# Side-chain replacements in an antibody Fv modelled against an HxlR-type helix-turn-helix protein

## The starting interface

The starting design is an antibody Fv modelled against an HTH hxlR-type domain-containing protein from the TACK group. All structures and binding effects here are computed, not measured.

Target: MIDLSSKLRFLFGKGVIETIFYIAEFKKAGYYELYRQGFVVSRQAFSGILKVLEENGIAERKLIENRPPRVEYSLTGKGKEIAASLKHLNGIV

Starting design: VH: EVQLQESGPSLVKPSQTLSLTCSVTGDSVTRNAWSWIRKFPGNKLEYMGYIQPFGGTVYHPSLKSRISITRDTSKNQYYLQLNSVTTEDTATYYCASPVEDVWGAGTTVTVSS VL: DIVLTQSPATLSVTPGDSVSLSCRASQSIDKDLHWYQQKSHESPRLLIKYASQLESGIPSRFSGSGSGTDFTLSINSVETEDFGMYFCQQVYMALGTFGGGTKLEIK

Folding the sequences together gives this model.
Amino acid sequence: MIDLSSKLRFLFGKGVIETIFYIAEFKKAGYYELYRQGFVVSRQAFSGILKVLEENGIAERKLIENRPPRVEYSLTGKGKEIAASLKHLNGIV
Amino acid sequence: EVQLQESGPSLVKPSQTLSLTCSVTGDSVTRNAWSWIRKFPGNKLEYMGYIQPFGGTVYHPSLKSRISITRDTSKNQYYLQLNSVTTEDTATYYCASPVEDVWGAGTTVTVSS
Amino acid sequence: DIVLTQSPATLSVTPGDSVSLSCRASQSIDKDLHWYQQKSHESPRLLIKYASQLESGIPSRFSGSGSGTDFTLSINSVETEDFGMYFCQQVYMALGTFGGGTKLEIK
């Protein structure tokens, strides 16, 4: 019997896989770039997804000191492993 | 530079399906979300829906039963289908990129007998 | 649904006047509001992003302010090319709703 982690259940929440796949595909993405893709309809829910991805070491956030300053997200090593596993699963189902 | 161009019929009869094409240049249709927005006579704008980079779609609740947004990655185009049109669907239709903040020139569609 | 109410519906002015256009949201949308200009037979042109960020290539006589529910587009010394329709759009929710527009016309 395999116990399900709350982190695994989170990955299958609305918009989460799409967000991970987008960052993986394009290597990095800005906050508003990601939100305007519309994977979730609520800005609050989307910000929550990014917060959980960062807190769990799946994504990392970097401040780019341009004019105006902006935030970029990229996947960590763990995040890339998760993305690869989800991509493989997507190809099987 | 991203550019968008609408094409399709200017006249559609009631009860038929309105089909429009948006041709995208300067970016891949798979990279961003792509939208359809329409402007009614009297200057009211309605956000109809969009297609996401991985193919998911989101539609305005009032249109959900009649609307379909699809794409063809090989032609770099995306499409609007609106079924069972009435004269109230007469409008100027725009394709748009919410990420790039770019709009097409618009195409006017009249629904009339 | 987030309803945006624009006022006035029409604003008649002489070139050189300074004007303010109002957009009011039915709920707080933070600063998630865009302003567009639309002239006859043209597509909407983005002027202001996120309440106050001037889009590249837009004259500095345009400015935006506000947050929460009350937003203002200001045009300092209106020029003849500025006449047309002005729309606000909330970008707080993914299916962004538009205001009813303000027509800026020559007196």

Numbering is sequential along each chain. Heavy R31, P53 and F54 cover a largely aromatic target patch comprising F21, Y22, F26 and F39. Heavy N32 and A33 hydrogen-bond to target Q37, and heavy D101 pairs with target R36. The light chain meets target Y32, Y35 and V41 through R43. Each variant is compared with its parent, the best design so far.

## Heavy CDR2 and light CDR3

Heavy Y50→W pushes predicted binding sharply downward. The tyrosine packs against target G38 and hydrogen-bonds to its backbone, whereas the variant cannot be placed reliably. Tryptophan lacks the hydroxyl and may be too bulky for this close approach.

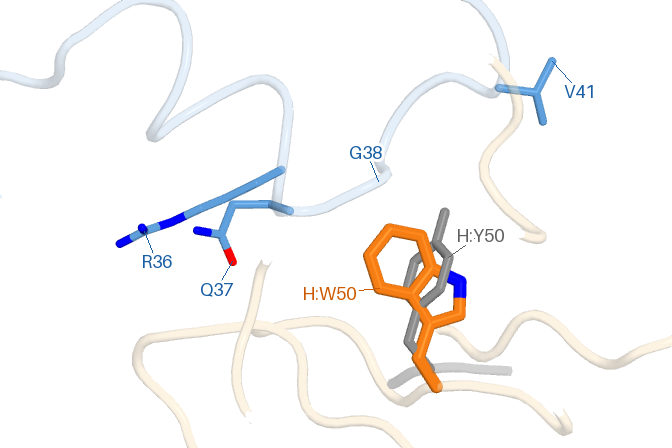
Heavy Y50→W near target R36, Q37, G38 and V41, with the old side chain gray, the new one orange and target residues blue. Dashes in these pictures mark polar contacts in a single prediction; a bond that most other predictions lack is treated as absent in the text.

Predicted binding after light Y92→Q improves, and this variant becomes the parent. Position 92 keeps its backbone hydrogen bond to target Y35 and adds one to the backbone of R43, although light M93 leaves target V41. The slimmer side chain may let the two backbones settle together.

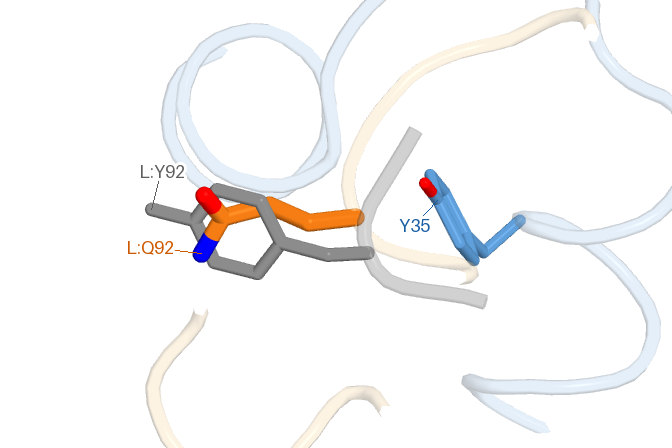
Light Y92→Q beside target Y35.

## The light-chain loops and the aromatic patch

The next variant combines heavy R31→M with light D30→F, Y50→R and M93→L, and it appears to impair modelled binding severely. No dependable pose emerges. In the parent, these positions touch target F26, R43, Y32 and S42, respectively. Removing the light D30 salt bridge or placing arginine near a basic surface could contribute, but neither is isolated.

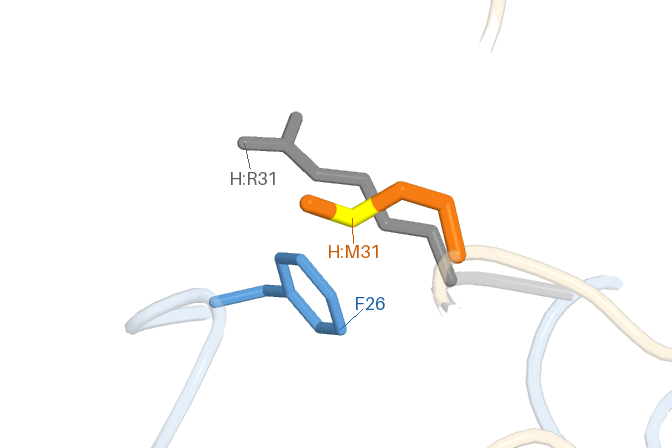
Heavy R31→M near target F26, with the variant laid onto the parent's pose.

Under heavy P53→V with light D30→W, Y50→L and M93→F, the interface is expected to weaken. Valine retains target Y22 but loses Q37 and F39, and tryptophan trades the R43 salt bridge for packing. Light 50 and 93 keep their partners, and a new hydrogen bond from light H34 to target Y32 evidently does not compensate.

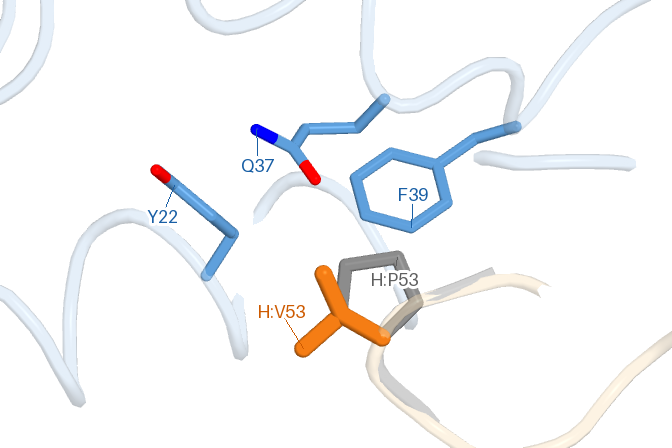
Heavy P53→V among target Y22, Q37 and F39.

After light D32→Y, predicted affinity is much lower. The aspartate forms a salt bridge with target R43, and the variant has no reliable pose. In this parent, a neutral ring seems unable to stand in for the charge.

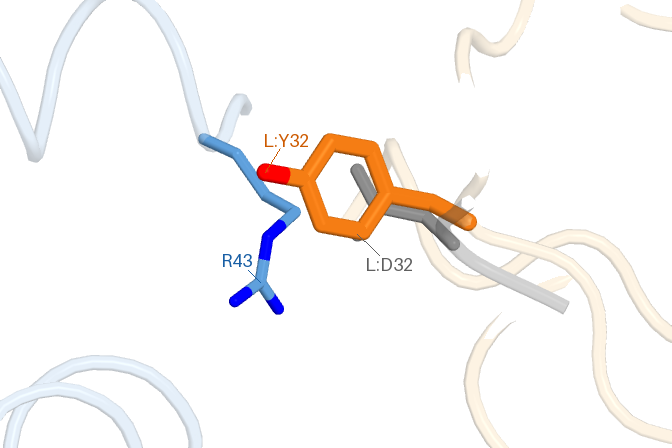
Light D32→Y beside target R43.

Light V91→Y moves computed binding downward. The backbone hydrogen bond to target Y35 survives, but packing shifts from R36 to Y35. A compact side chain probably fits better against R36.

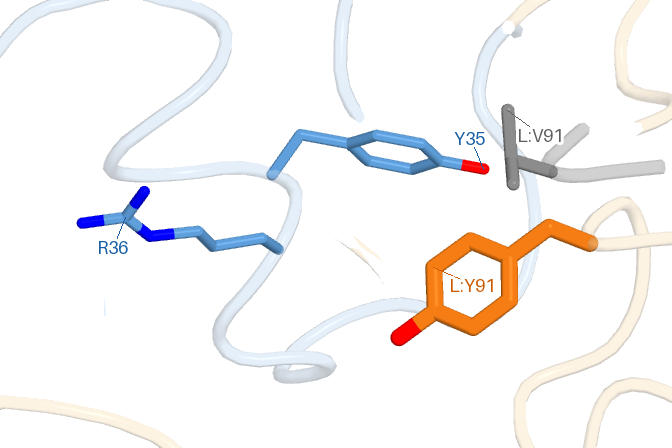
Light V91→Y near target Y35 and R36.

## Around target F39, R36 and R43

Modelled binding after heavy Q52→N improves, and the replacement is carried forward. Asparagine still packs on target F39 but gives up the hydrogen bond to the G38 backbone, while light Q53 gains contact with target P68. The shorter amide may let the Fv seat more favorably.

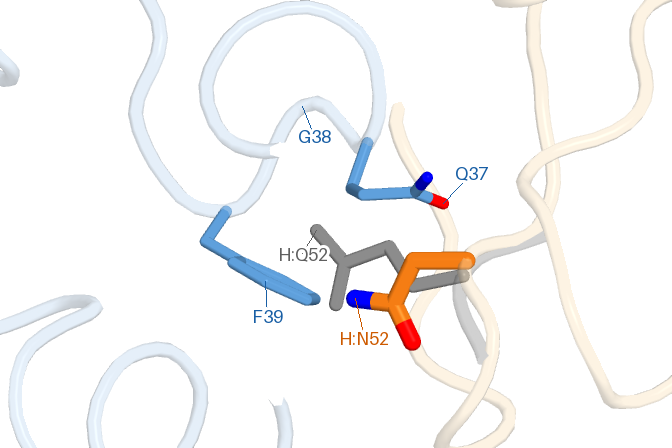
Heavy Q52→N near target Q37, G38 and F39.

Heavy D101→F appears to impair predicted binding greatly. Its salt bridge with target R36 gives way to packing, and light H34 and V91 both lose contact with that arginine. The ring probably disturbs the arrangement of both chains around R36.

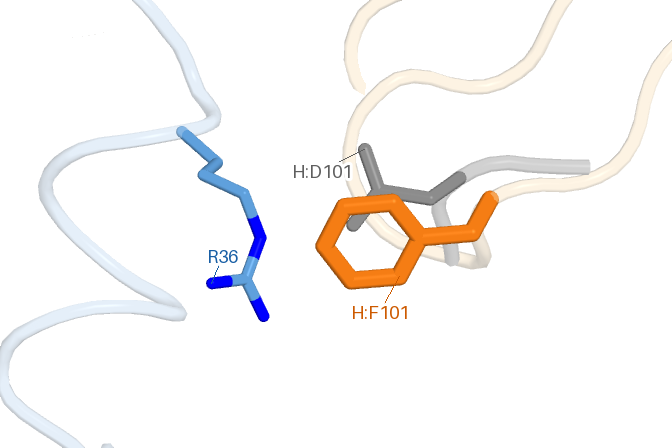
Heavy D101→F beside target R36.

Under heavy W34→R with light K31→N, D32→Y and Y50→F, the interface is expected to strengthen, and all four replacements enter the parent. Neither heavy 34 nor light 31 touches the target steadily. Light Y32 packs on target R43 without a salt bridge, and light F50 still meets target Y32.

Elsewhere, heavy R31 exchanges its backbone hydrogen bond to target Y22 for a side-chain one and pairs with E33, while heavy N32 also bonds to Y22. Heavy P98 and D101 lose their bonds to target R36. No single replacement can be credited, and the contrast with light D32→Y alone shows that context matters.

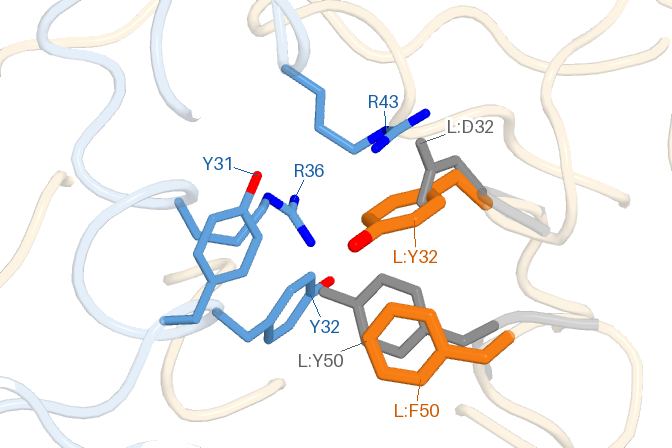
Light D32→Y and Y50→F near target Y31, Y32, R36 and R43.

After heavy V99→I, predicted affinity is lower. Valine packs on target E33 and R36, but isoleucine retains only R36, suggesting little room for an extra carbon.

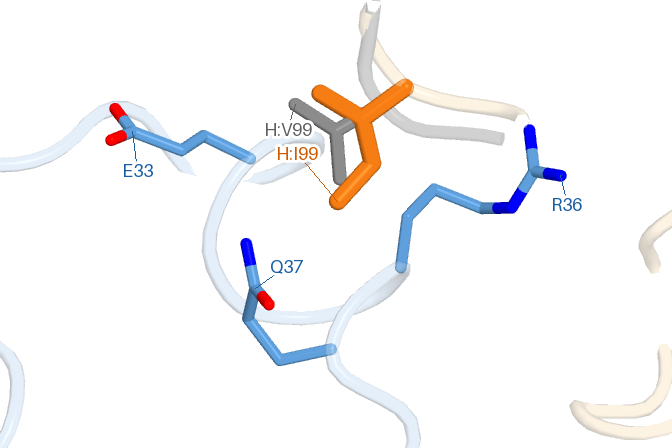
Heavy V99→I near target E33, R36 and Q37.

## The heavy and light flanks

Heavy N32→G, P53→V and V99→A with light Y32→D push computed binding far downward. Glycine forfeits hydrogen bonds to target Y22 and Q37, valine again loses Q37 and F39, and alanine only grazes its neighbors. The restored salt bridge to target R43 and new contacts from heavy P98 apparently cannot offset these losses.

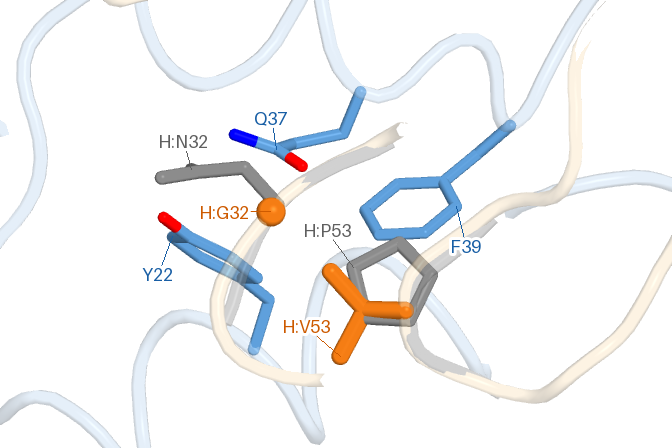
Heavy P53→V and N32→G near target Y22, Q37 and F39.

Predicted binding after heavy R31→K and F54→L with light D30→L and F50→I deteriorates markedly. Lysine keeps target F26 but loses Y22 and E33, and heavy L54 also loses Y22. Light L30 cannot form the salt bridge to target R43, although light I50 still meets target Y32. Two light-chain backbone bonds to target Y35 also vanish, so the cause may be distributed.

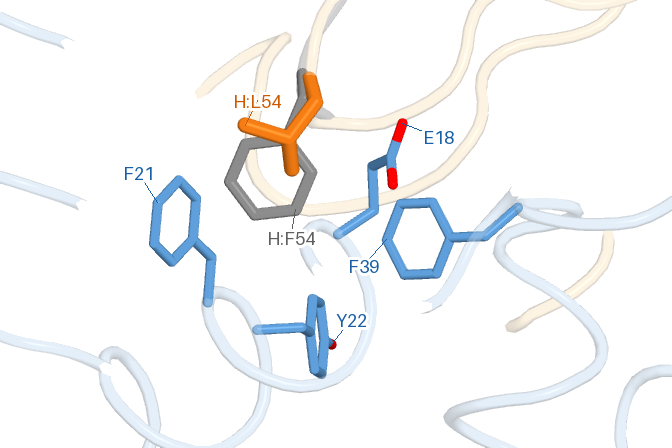
Heavy F54→L among target E18, F21, Y22 and F39.

Heavy N52→Q, a reversion, appears to impair modelled binding. Glutamine regains the hydrogen bond to target G38, but light V91 loses target R36. Asparagine is thus favored in two backgrounds, suggesting that overall fit outweighs this bond.

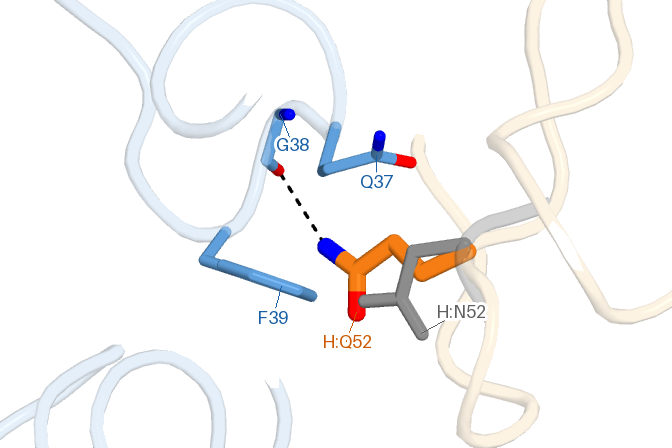
Heavy N52→Q near target Q37, G38 and F39.

Under light K49→N, a framework replacement, the interface is expected to weaken. Neither residue touches the target steadily, so the contacts offer no explanation.

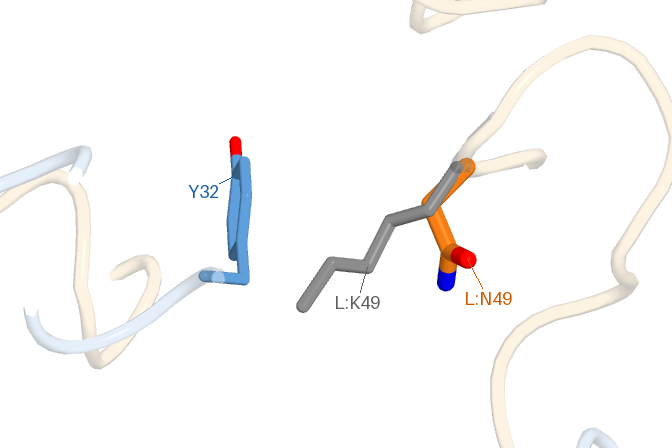
Light K49→N near target Y32.

After heavy R34→F and N52→Q with light Y32→D and Q92→Y, predicted affinity is lower. Heavy 34 remains out of contact, while the bond to target G38 and the light 32 salt bridge to R43 return. However, light 92 loses the side-chain hydrogen bond that glutamine makes to R43 in the parent, and light M93 loses its bond to target Y35. Heavy N52→Q, unfavorable alone, may account for part of the decline.

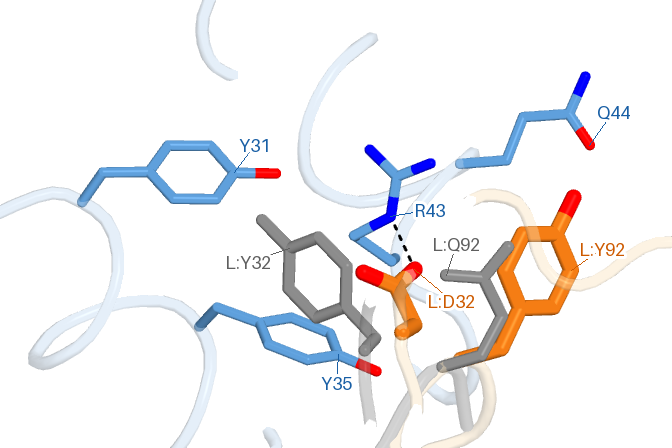
Light Q92→Y and Y32→D near target Y31, Y35, R43 and Q44.

## Heavy CDR1 and CDR2 around target Y22

Heavy P53→G drives predicted binding steeply downward. Proline packs on target Y22, Q37 and F39, whereas glycine holds none of them, and heavy N32 loses its bond to Y22. The ring probably both fills this site and stiffens the loop.

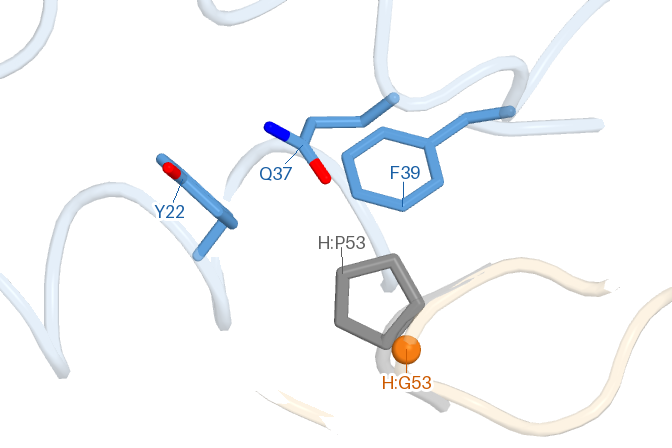
Heavy P53→G among target Y22, Q37 and F39.

Computed binding after heavy R31→D deteriorates severely, leaving no trustworthy pose. Arginine bonds to target Y22, packs on F26 and pairs with E33. Aspartate is probably too short for these contacts and may be repelled by E33.

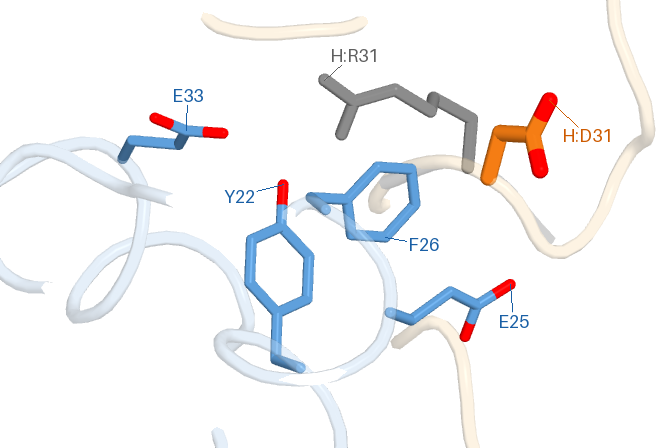
Heavy R31→D near target Y22, E25, F26 and E33.

Heavy R31→G, Y50→W and N52→R with light F50→L appear to impair modelled binding greatly. The pose is again uncertain. In the parent, these positions engage target Y22, F26, E33, G38, F39 and Y32. Heavy Y50→W is strongly unfavorable alone, so little can be inferred about the others.

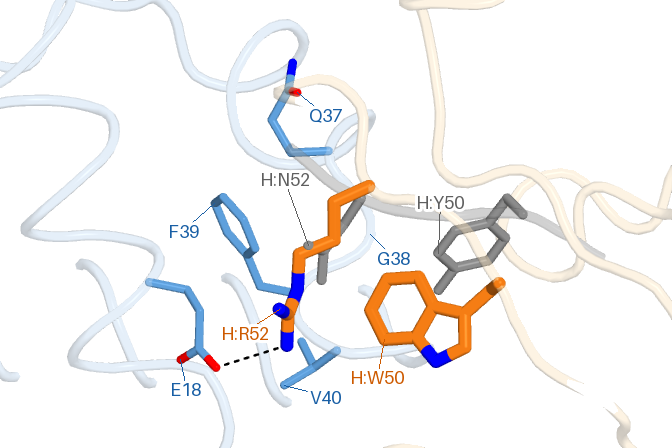
Heavy Y50→W and N52→R near target E18, Q37, G38, F39 and V40.

## The assembled interface

The best design carries heavy W34→R and Q52→N with light K31→N, D32→Y, Y50→F and Y92→Q. It is predicted to bind far better than the starting design, with a confidently modelled interface.

Final design: VH: EVQLQESGPSLVKPSQTLSLTCSVTGDSVTRNARSWIRKFPGNKLEYMGYINPFGGTVYHPSLKSRISITRDTSKNQYYLQLNSVTTEDTATYYCASPVEDVWGAGTTVTVSS VL: DIVLTQSPATLSVTPGDSVSLSCRASQSIDNYLHWYQQKSHESPRLLIKFASQLESGIPSRFSGSGSGTDFTLSINSVETEDFGMYFCQQVQMALGTFGGGTKLEIK

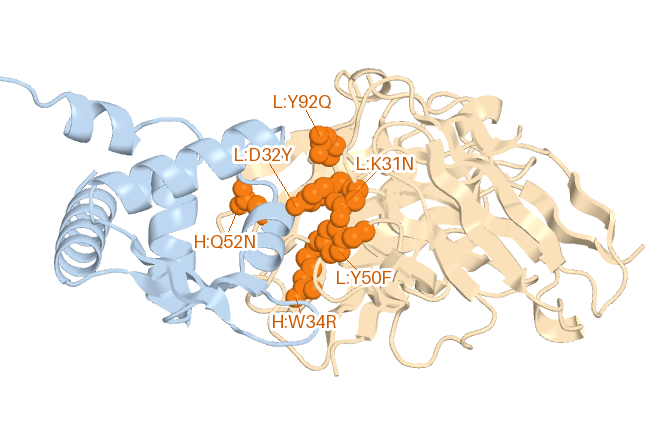
The final complex, with the target pale blue, the binder pale orange and side chains that differ from the start as orange spheres.

On the heavy chain, the predictions favor arginine at 31 to span target Y22, F26 and E33, with asparagine at 32 bonding to Y22 and Q37. Proline at 53 and phenylalanine at 54 cover the aromatic patch. Tyrosine at 50 and the short amide at 52 suit the G38–F39 loop, and valine at 99 fits against E33 and R36.

On the light chain, they favor valine at 91, glutamine at 92 and backbone hydrogen bonds from 91–94 to target Y35, V41 and R43. The best design also presents an aromatic ring at 50 to target Y32 and an aspartate at 30 to R43, though neither is tested alone. Tyrosine at light 32 is favored only with its accompanying replacements.

The predictions disfavor extra bulk at heavy 50, 52, 99 and 101 or light 91, glycine at heavy 53, an acidic residue at heavy 31 and asparagine at light 49. For this target, a recovered hydrogen bond or salt bridge seems to matter less than keeping both chains well seated.